Researcher: The target is the bacterial small ribosomal subunit protein bS16: MSVKIRLKRMGSKKRPFYRMVVADERAPRDGRYIEEIGYYNPLTKDLKLDNEKAQSWIGNGAQPTDTARALLKKSGAIN

The starting binder is an antibody Fv: VH: QVQLVQSGAEVKKPGASVKVSCKAFGYTDDYYHMHWVRQAPGQGLEWVGWILFSSGFTNYAQKFQGRVTMTRDTSISTAYMELSRLRSDDTAVYYCARALDDEDYLGIWGQGTMVTVSS VL: DIQMTQSPSSVSASVGDRVTIACRASESYYLFLNWYQQRPGKAPQLLIYAIDNLESGVPSRFSGSGSGTDFTLTINSLQPEDFATYYCQQEFISKFTFGGGTKLEIK

This is the structural model for those sequences.
């Protein structure tokens, strides 16, 4: 099973923001997921990530997308 | 239409364990979280945790870490919650619940299972 | 941990009244708040999701609003079947938290 760390778009059209989620690679991008590890609001720039969860999943082979990787670096979860 | 049917009421003594089942009926895949929520008599709702039905991956509320075990059997579409070292304040109705679609809210609930812990 | 505080804990009102129930989160994360209705002796049922979206089959007299830490559920023109307890609930990083509930009693 291939696992990704990626952004899922959330909320109504009036309040867009993203959850950072761990999901099966075959799952739809904005569908169900294994668990959430944080959120990002691109309008306010608010970023909250559980760095320990992220590090654990990456250590177990989860692959961040390019966008998720950039946010994980910003939060200090990865280098 | 997805339906959740839970096992019957249980009476237990302090120190024992209880295992509640929740069987899903209707067409559904297994890539979803089954949640467990409890309610002590006259009290509010308390989240216990969830299990990802496809893999068995679990997430428990801190209060229940070390005492709760959630499992499932995919061949019979059934989730289980086991609570050990029971105390009188574990007396509650235990609900299973899940999302209907790809959303993160609990739209489908079981009927509840009363667990009574008394000496 | 995020805590949810509901007020009032109970309210008594008449058929036809407008009732407002408040829910306050202890922290201002970008949380989407849900509302559940629980009739006596029944399992909870989803009423409103993501602050202001009515679940299918929920009458239009129910509405939700709010942002930040402060959220409300409003019932316009209260009906006898609205006698129930109402719970707010939020989710953040796979943790679910319910408010303490508001019991609505019909005078």
């Amino acid at each position: 099973m291939s696992v990704k760390i990626r952004l899922k778009r959330m909320g109504s059209k009036k309040r867009p923001f993203y959850r950072m989620v761990v999901a099966d690679e075959r799952a739809p991008r904005d569908g169900r997921y294994i668990e959430e590890i944080g959120y990002y609001n691109p309008l306010t720039k608010d970023l909250k990530l559980d760095n320990e969860k992220a590090q654990s999943w990456i250590g177990n082979g989860a692959q961040p997308t390019d966008t998720a990787r950039a946010l994980l670096k910003k939060s200090g979860a990865i280098n | 239409q997805v339906q959740l049917v839970q096992s019957g009421a249980e009476v237990k003594k302090p120190g024992a364990s209880v295992k509640v089942s929740c069987k899903a009926f209707g067409y559904t895949d297994d890539y979803y979280h089954m949640h467990w929520v409890r309610q002590a008599p006259g009290q509010g709702l308390e989240w216990v945790g969830w299990i990802l039905f496809s893999s068995g991956f679990t997430n428990y509320a801190q209060k229940f870490q070390g005492r709760v075990t959630m499992t499932r059997d995919t061949s019979i579409s059934t989730a289980y919650m086991e609570l050990s070292r029971l105390r009188s304040d574990d007396t509650a109705v235990y609900y299973c619940a899940r999302a209907l679609d790809d959303e993160d809210y609990l739209g489908i609930w079981g009927q509840g299972t009363m667990v009574t812990v008394s000496s | 941990d995020i805590q949810m505080t509901q007020s009032p804990s109970s309210v008594s009102a008449s058929v036809g009244d407008r009732v407002t129930i408040a829910c306050r989160a202890s922290e201002s994360y970008y949380l989407f708040l849900n509302w559940y209705q629980q009739r006596p002796g029944k399992a909870p049922q989803l009423l409103i999701y993501a602050i202001d979206n009515l679940e299918s089959g929920v009458p239009s007299r129910f509405s939700g609003s709010g942002s930040g830490t402060d959220f409300t559920l409003t019932i316009n023109s209260l009906q006898p079947e609205d006698f129930a307890t109402y719970y707010c609930q939020q989710e953040f990083i796979s943790k679910f938290t319910f408010g303490g509930g508001t019991k609505l009693e019909i005078k």

How does it sit?

Modeller: All structures and binding outcomes here are computed, not measured. H: and L: mark the binder's heavy and light chains, unprefixed residues are the target's, and numbering is sequential along each chain.

The heavy chain surrounds the target's Arg32, with salt bridges from H:Asp29 and H:Asp102, while CDR-H2 covers Ile34 and Glu35. Light-chain aromatics rest against Met10, Phe17, Tyr39 and Lys48.

Researcher: Is predicted binding preserved, improved or reduced following L:Ile93Leu?

Modeller: This CDR-L3 isoleucine touches Ile37, Gly38 and Asp50, and its backbone hydrogen-bonds to Glu36. Predicted binding is improved. Leucine keeps that bond and trades Asp50 for packing against Glu36, while H:Tyr31 and H:His33 settle against Ile34, suggesting a snugger fit. This becomes the parent sequence, the reference for comparison.

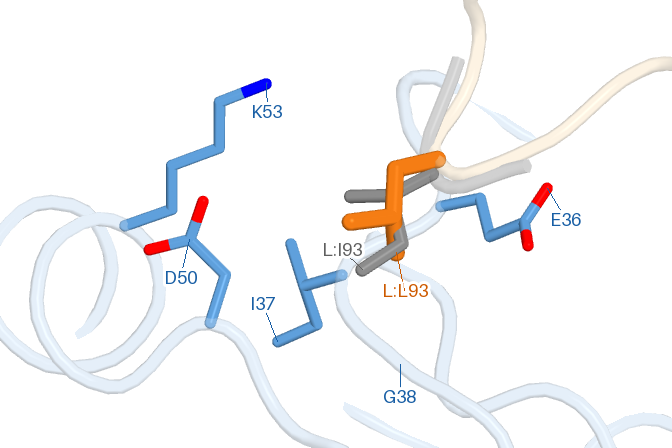
L:Ile93Leu near Glu36, Ile37 and Asp50, with the old side chain gray, the new one orange and target residues blue. Here and below, any dashes link polar atoms that lie close in one sampled model; the text goes by what most predictions agree on, which may be fewer bonds.

Researcher: How does L:Phe32Thr with L:Leu93Tyr compare with the parent sequence?

Modeller: L:Phe32, in CDR-L1, lies against Gly11 and Phe17, and L:Leu93 against Glu36 through Gly38. The variant is predicted to bind more weakly. Threonine finds no lasting contact, and tyrosine hydrogen-bonds to the Lys48 backbone but loses the Glu36 bond. Either mutation could be responsible.

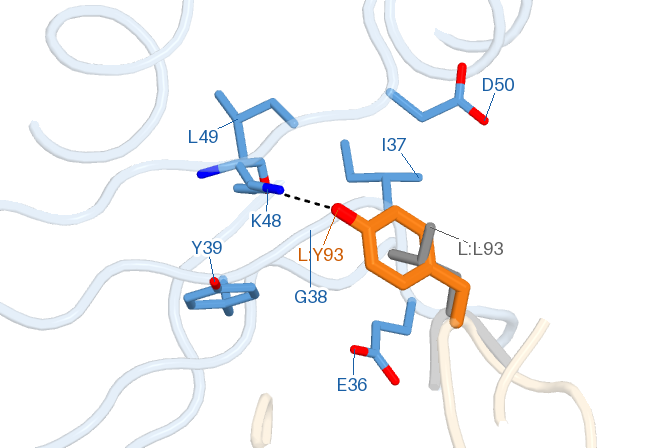
L:Leu93Tyr near Ile37, Gly38 and Lys48.

Researcher: Is H:Leu52Val with L:Tyr29Trp better, worse or a tie?

Modeller: H:Leu52 in CDR-H2 covers Ile34, and L:Tyr29 in CDR-L1 meets Tyr39 and Lys48. The prediction is far worse. No reliable binding arrangement emerges, so contacts cannot explain the drop, and neither mutation can be singled out.

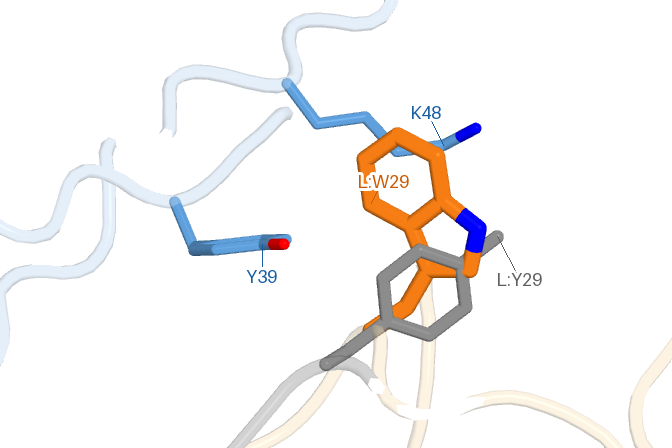
L:Tyr29Trp near Tyr39 and Lys48, overlaid on the parent's pose.

Researcher: What do H:His33Tyr and L:Glu91Tyr together do to the strength of the modelled complex?

Modeller: H:His33 in CDR-H1 touches Ile34 and hydrogen-bonds to its backbone. L:Glu91 in CDR-L3 forms a salt bridge with Arg19. The pair is predicted to weaken the complex greatly, leaving the antibody's placement uncertain. Two bulky rings may crowd these polar sites.

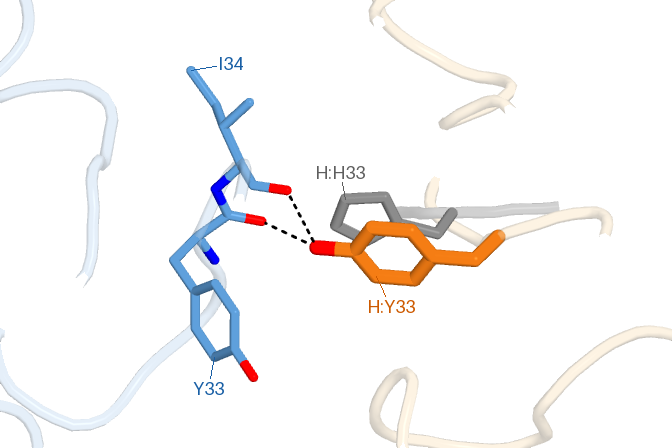
H:His33Tyr beside the target's Tyr33 and Ile34.

Researcher: Does H:Trp50Ala tend to improve or spoil binding?

Modeller: This CDR-H2 tryptophan only grazes Ile34 in the parent. The mutation is expected to spoil binding badly, and no dependable pose results. So light a contact hardly explains that; perhaps the large ring supports the neighbouring binding loops.

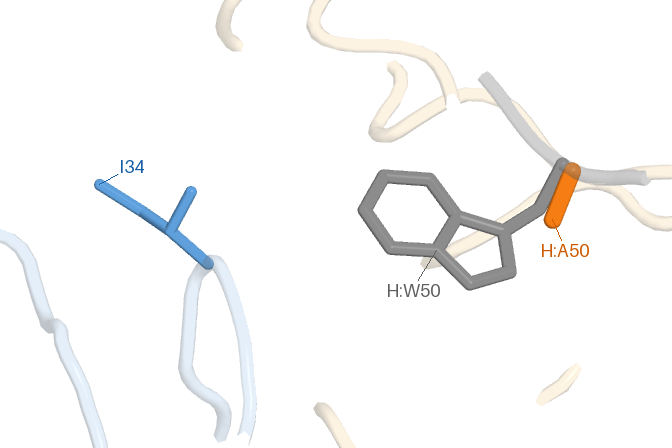
H:Trp50Ala near Ile34, overlaid on the parent's pose.

Researcher: Is binding preserved, improved or reduced with H:His33Glu and H:Glu103Leu?

Modeller: The histidine bonds to the Ile34 backbone, and H:Glu103 in CDR-H3 leans on Arg32 and Tyr33. Predicted binding is sharply reduced, with no trustworthy geometry to inspect. Both variants replacing H:His33 fare badly, which suggests it matters, but each carries a second mutation.

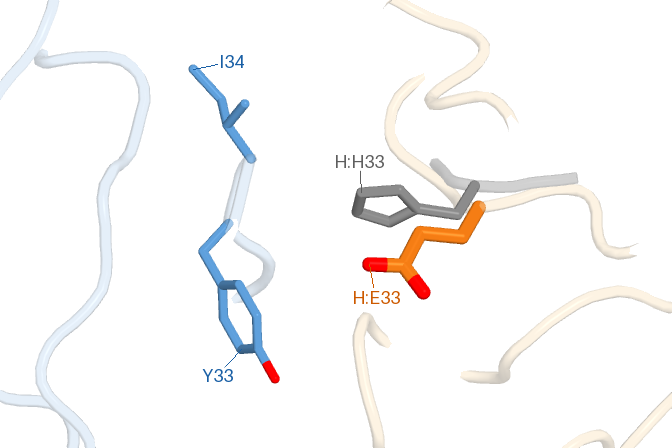
H:His33Glu near the target's Tyr33 and Ile34, overlaid on the parent's pose.

Researcher: How does the L:Asp52Glu variant bind compared with the parent sequence?

Modeller: This CDR-L2 aspartate has no persistent contact with the target. The variant is predicted to bind about as the parent does. Glutamate finds no partner either, so its extra length probably goes unused.

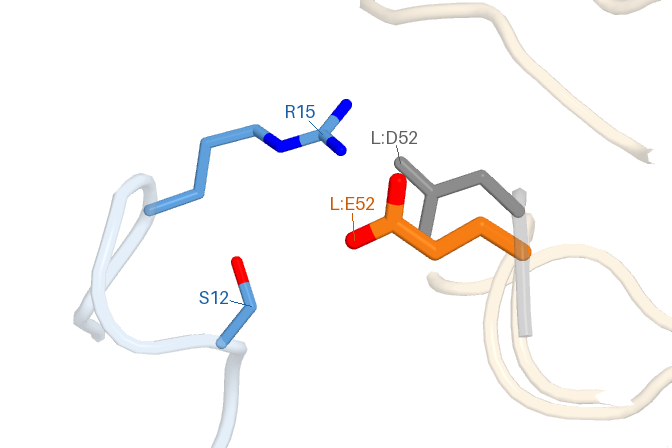
L:Asp52Glu with Ser12 and Arg15.

Researcher: Would you tag L:Tyr29Phe as better, worse or a tie?

Modeller: The tyrosine rests on Tyr39 and Lys48. It is a predicted tie. Phenylalanine keeps both contacts, so the hydroxyl seems dispensable. L:Leu31 also reaches Phe17 and the L:Ser94 backbone bonds to Glu36, without evident benefit.

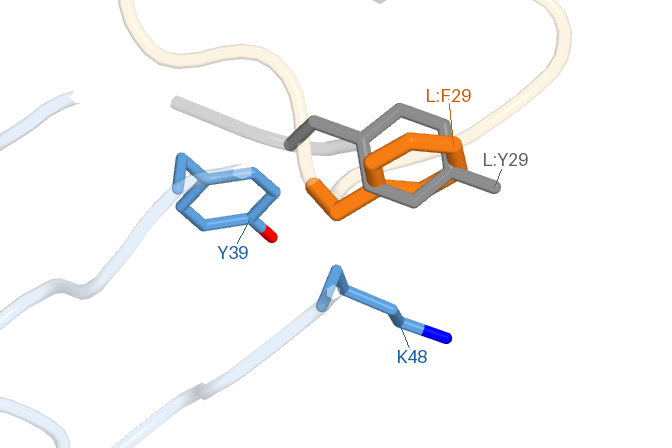
L:Tyr29Phe beside Tyr39 and Lys48.

Researcher: What does L:Glu91His do to the strength of the complex?

Modeller: The glutamate pairs with Arg19 but sits near the similarly negative Glu36. Nothing notable happens to computed strength. Histidine merely brushes Arg19, Tyr33 and Glu36, and L:Tyr29 loses Lys48. Giving up an attraction and a repulsion together may roughly cancel out.

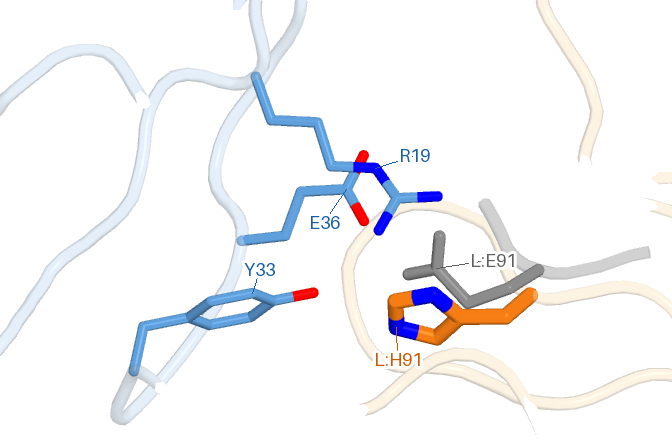
L:Glu91His among Arg19, Tyr33 and Glu36.

Researcher: Does combining L:Tyr29Phe and L:Glu91His tend to improve or spoil binding?

Modeller: The parent still has L:Tyr29 against Tyr39 and Lys48, and L:Glu91 paired with Arg19. In the prediction, it seems to do neither. Phenylalanine loses steady contact, while histidine hydrogen-bonds to Arg19 and the L:Ser94 backbone to Glu36, possibly compensating. None of these ties is carried forward.

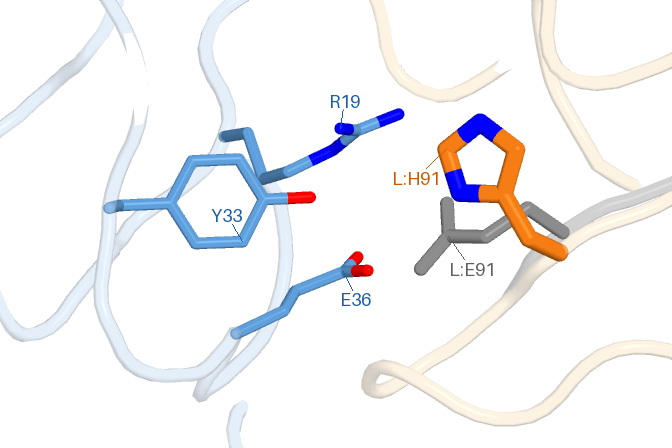
L:Glu91His in the paired variant, with Arg19, Tyr33 and Glu36.

Researcher: Following H:Phe57Tyr and L:Leu31Pro, is binding preserved, improved or reduced?

Modeller: H:Phe57 in CDR-H2 contacts Ile34, Glu35 and the target's helix residue Trp57. L:Leu31 in CDR-L1 has no consistent partner. Predicted binding is improved, and both mutations join the parent sequence.

Tyrosine retains the packing and adds a hydrogen bond to Glu35, while proline meets Phe17. Nearby, H:Asp102 pairs with Lys8, and H:Asp104 and L:Tyr30 gain contacts with Arg19, though L:Tyr29 loses Lys48. The added hydroxyl, a stiffer CDR-L1, or both could account for the gain.

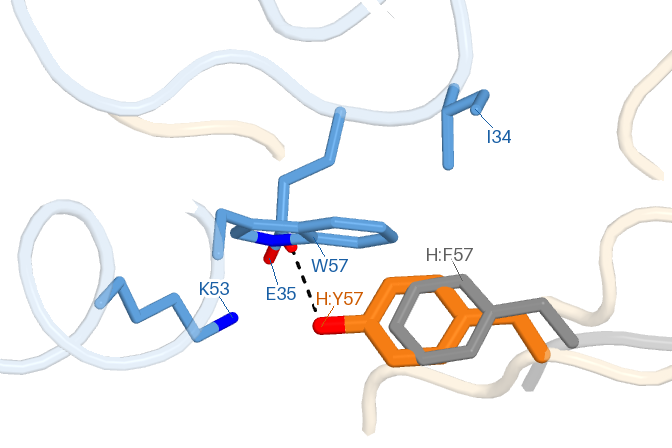
H:Phe57Tyr beside the target's Ile34, Glu35 and Trp57.

Researcher: How does H:Tyr57His with L:Tyr30Asp compare with that parent sequence?

Modeller: H:Tyr57 makes the contacts just described, and L:Tyr30 in CDR-L1 touches Phe17 and hydrogen-bonds to Arg19. The variant is expected to bind more weakly. Histidine keeps the Glu35 bond but packs less, and aspartate scarcely reaches Phe17. The links from H:Leu100 to Arg32 and H:Asp102 to Lys8 also disappear. Reduced aromatic surface at either position is a plausible cause.

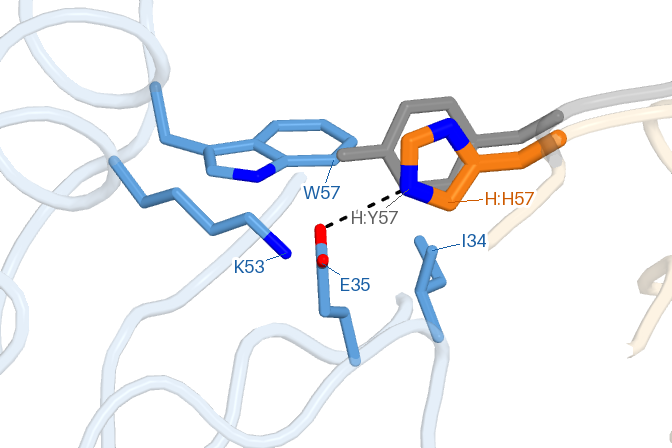
H:Tyr57His beside the target's Ile34, Glu35 and Trp57.

Researcher: Better, worse or tie for L:Tyr29Trp alone?

Modeller: The tyrosine now touches only Tyr39. The prediction is better, and tryptophan enters the parent sequence. Its broader ring spans Tyr39, Asp46, Leu47 and Lys48, which probably explains the gain. L:Tyr30 and L:Leu93 also engage Tyr39, though H:Leu100 loses its Arg32 bond. The earlier failure alongside H:Leu52Val may therefore reflect the valine or the different parent.

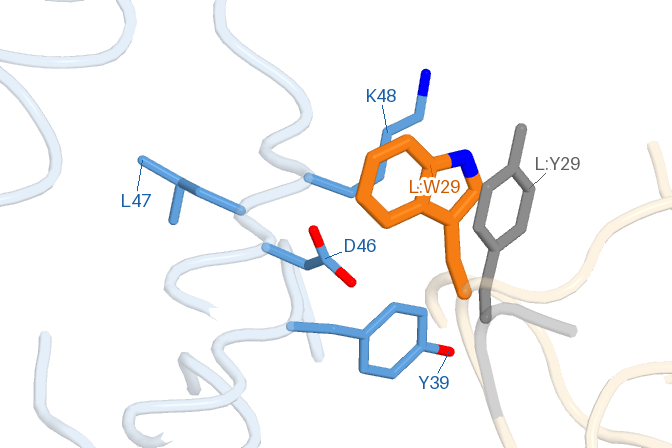
L:Tyr29Trp with Tyr39, Asp46, Leu47 and Lys48.

Researcher: What does L:Leu93Tyr by itself do to the complex?

Modeller: Leucine now sits against Ile37 and Tyr39, its backbone bonded to the latter. The mutation is predicted to weaken the complex. Tyrosine keeps those contacts and adds Gly38 and Asp50, and L:Glu91 bonds to Tyr33, but L:Tyr30 loses Met10. The contacts do not clearly explain the result; a rigid ring may fit less comfortably than a branched aliphatic chain.

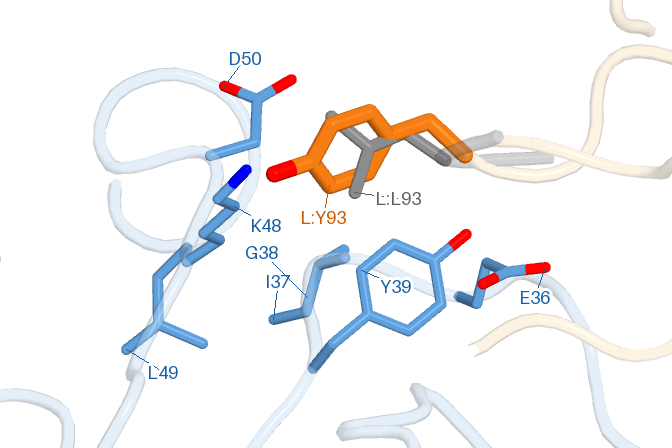
L:Leu93Tyr near Ile37, Gly38, Tyr39 and Asp50.

Researcher: Do H:Glu103Asp and L:Leu93Ile together tend to improve or spoil binding?

Modeller: H:Glu103 now forms a salt bridge with Arg19, and L:Leu93 still meets Ile37 and Tyr39. The pair improves predicted binding and is kept. The shorter aspartate bridges both Lys8 and Arg19, while isoleucine keeps leucine's contacts and adds Asp50. H:Leu100 regains its Arg32 bond, and H:Tyr105 reaches Met10. Better charge pairing may contribute, especially as leucine earlier outranks isoleucine, but neither mutation is isolated in this parent.

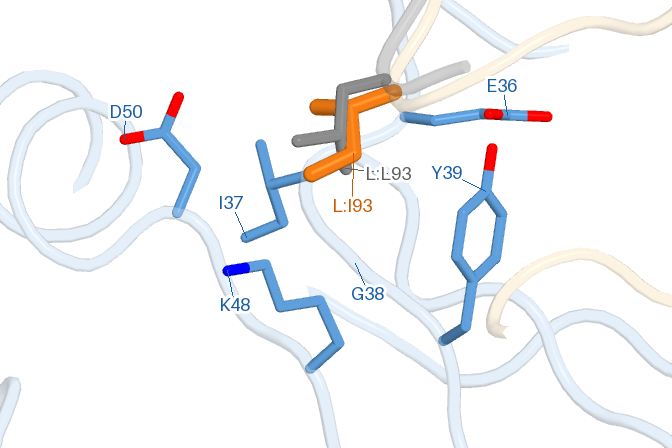
L:Leu93Ile near Ile37, Tyr39 and Asp50.

Researcher: Which design ranks best overall?

Modeller: That last variant, whose modelled interface is confident and whose predicted binding is far better than the starting design's. It carries H:Phe57Tyr, H:Glu103Asp, L:Tyr29Trp and L:Leu31Pro, with L:Ile93 restored: VH: QVQLVQSGAEVKKPGASVKVSCKAFGYTDDYYHMHWVRQAPGQGLEWVGWILFSSGYTNYAQKFQGRVTMTRDTSISTAYMELSRLRSDDTAVYYCARALDDDDYLGIWGQGTMVTVSS VL: DIQMTQSPSSVSASVGDRVTIACRASESWYPFLNWYQQRPGKAPQLLIYAIDNLESGVPSRFSGSGSGTDFTLTINSLQPEDFATYYCQQEFISKFTFGGGTKLEIK

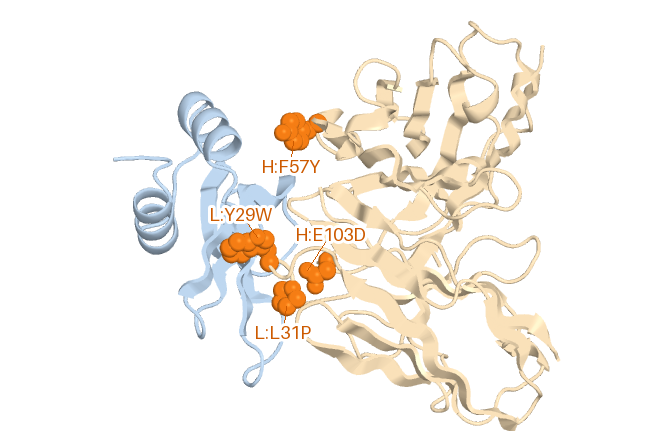
The whole final complex, with the target pale blue, the binder pale orange and side chains differing from the start as orange spheres.

Researcher: What does this target want from a binder?

Modeller: The predictions favor acidic side chains facing its basic residues: H:Asp29 and H:Asp102 around Arg32, which backbone hydrogen bonds also hold, and H:Asp103 between Lys8 and Arg19. Around Ile34 and Glu35, they favor keeping H:His33, H:Trp50 and H:Leu52, with H:Tyr57 supplying both a ring and a hydrogen bond.

On the light chain, they favor broad nonpolar surfaces: L:Trp29 along Asp46 to Lys48, and L:Tyr30, L:Pro31 and L:Phe32 over the Met10 and Phe17 patch. L:Phe92 covers Tyr39, and isoleucine or leucine suits L:93, beside Ile37. Glutamate at L:52 and histidine at L:91 make little difference.

They argue most directly against alanine at H:50 and tyrosine at L:93. Replacing H:His33, shortening H:Leu52, or putting small polar residues at L:30 or L:32 also looks risky, though that evidence comes only from paired mutations.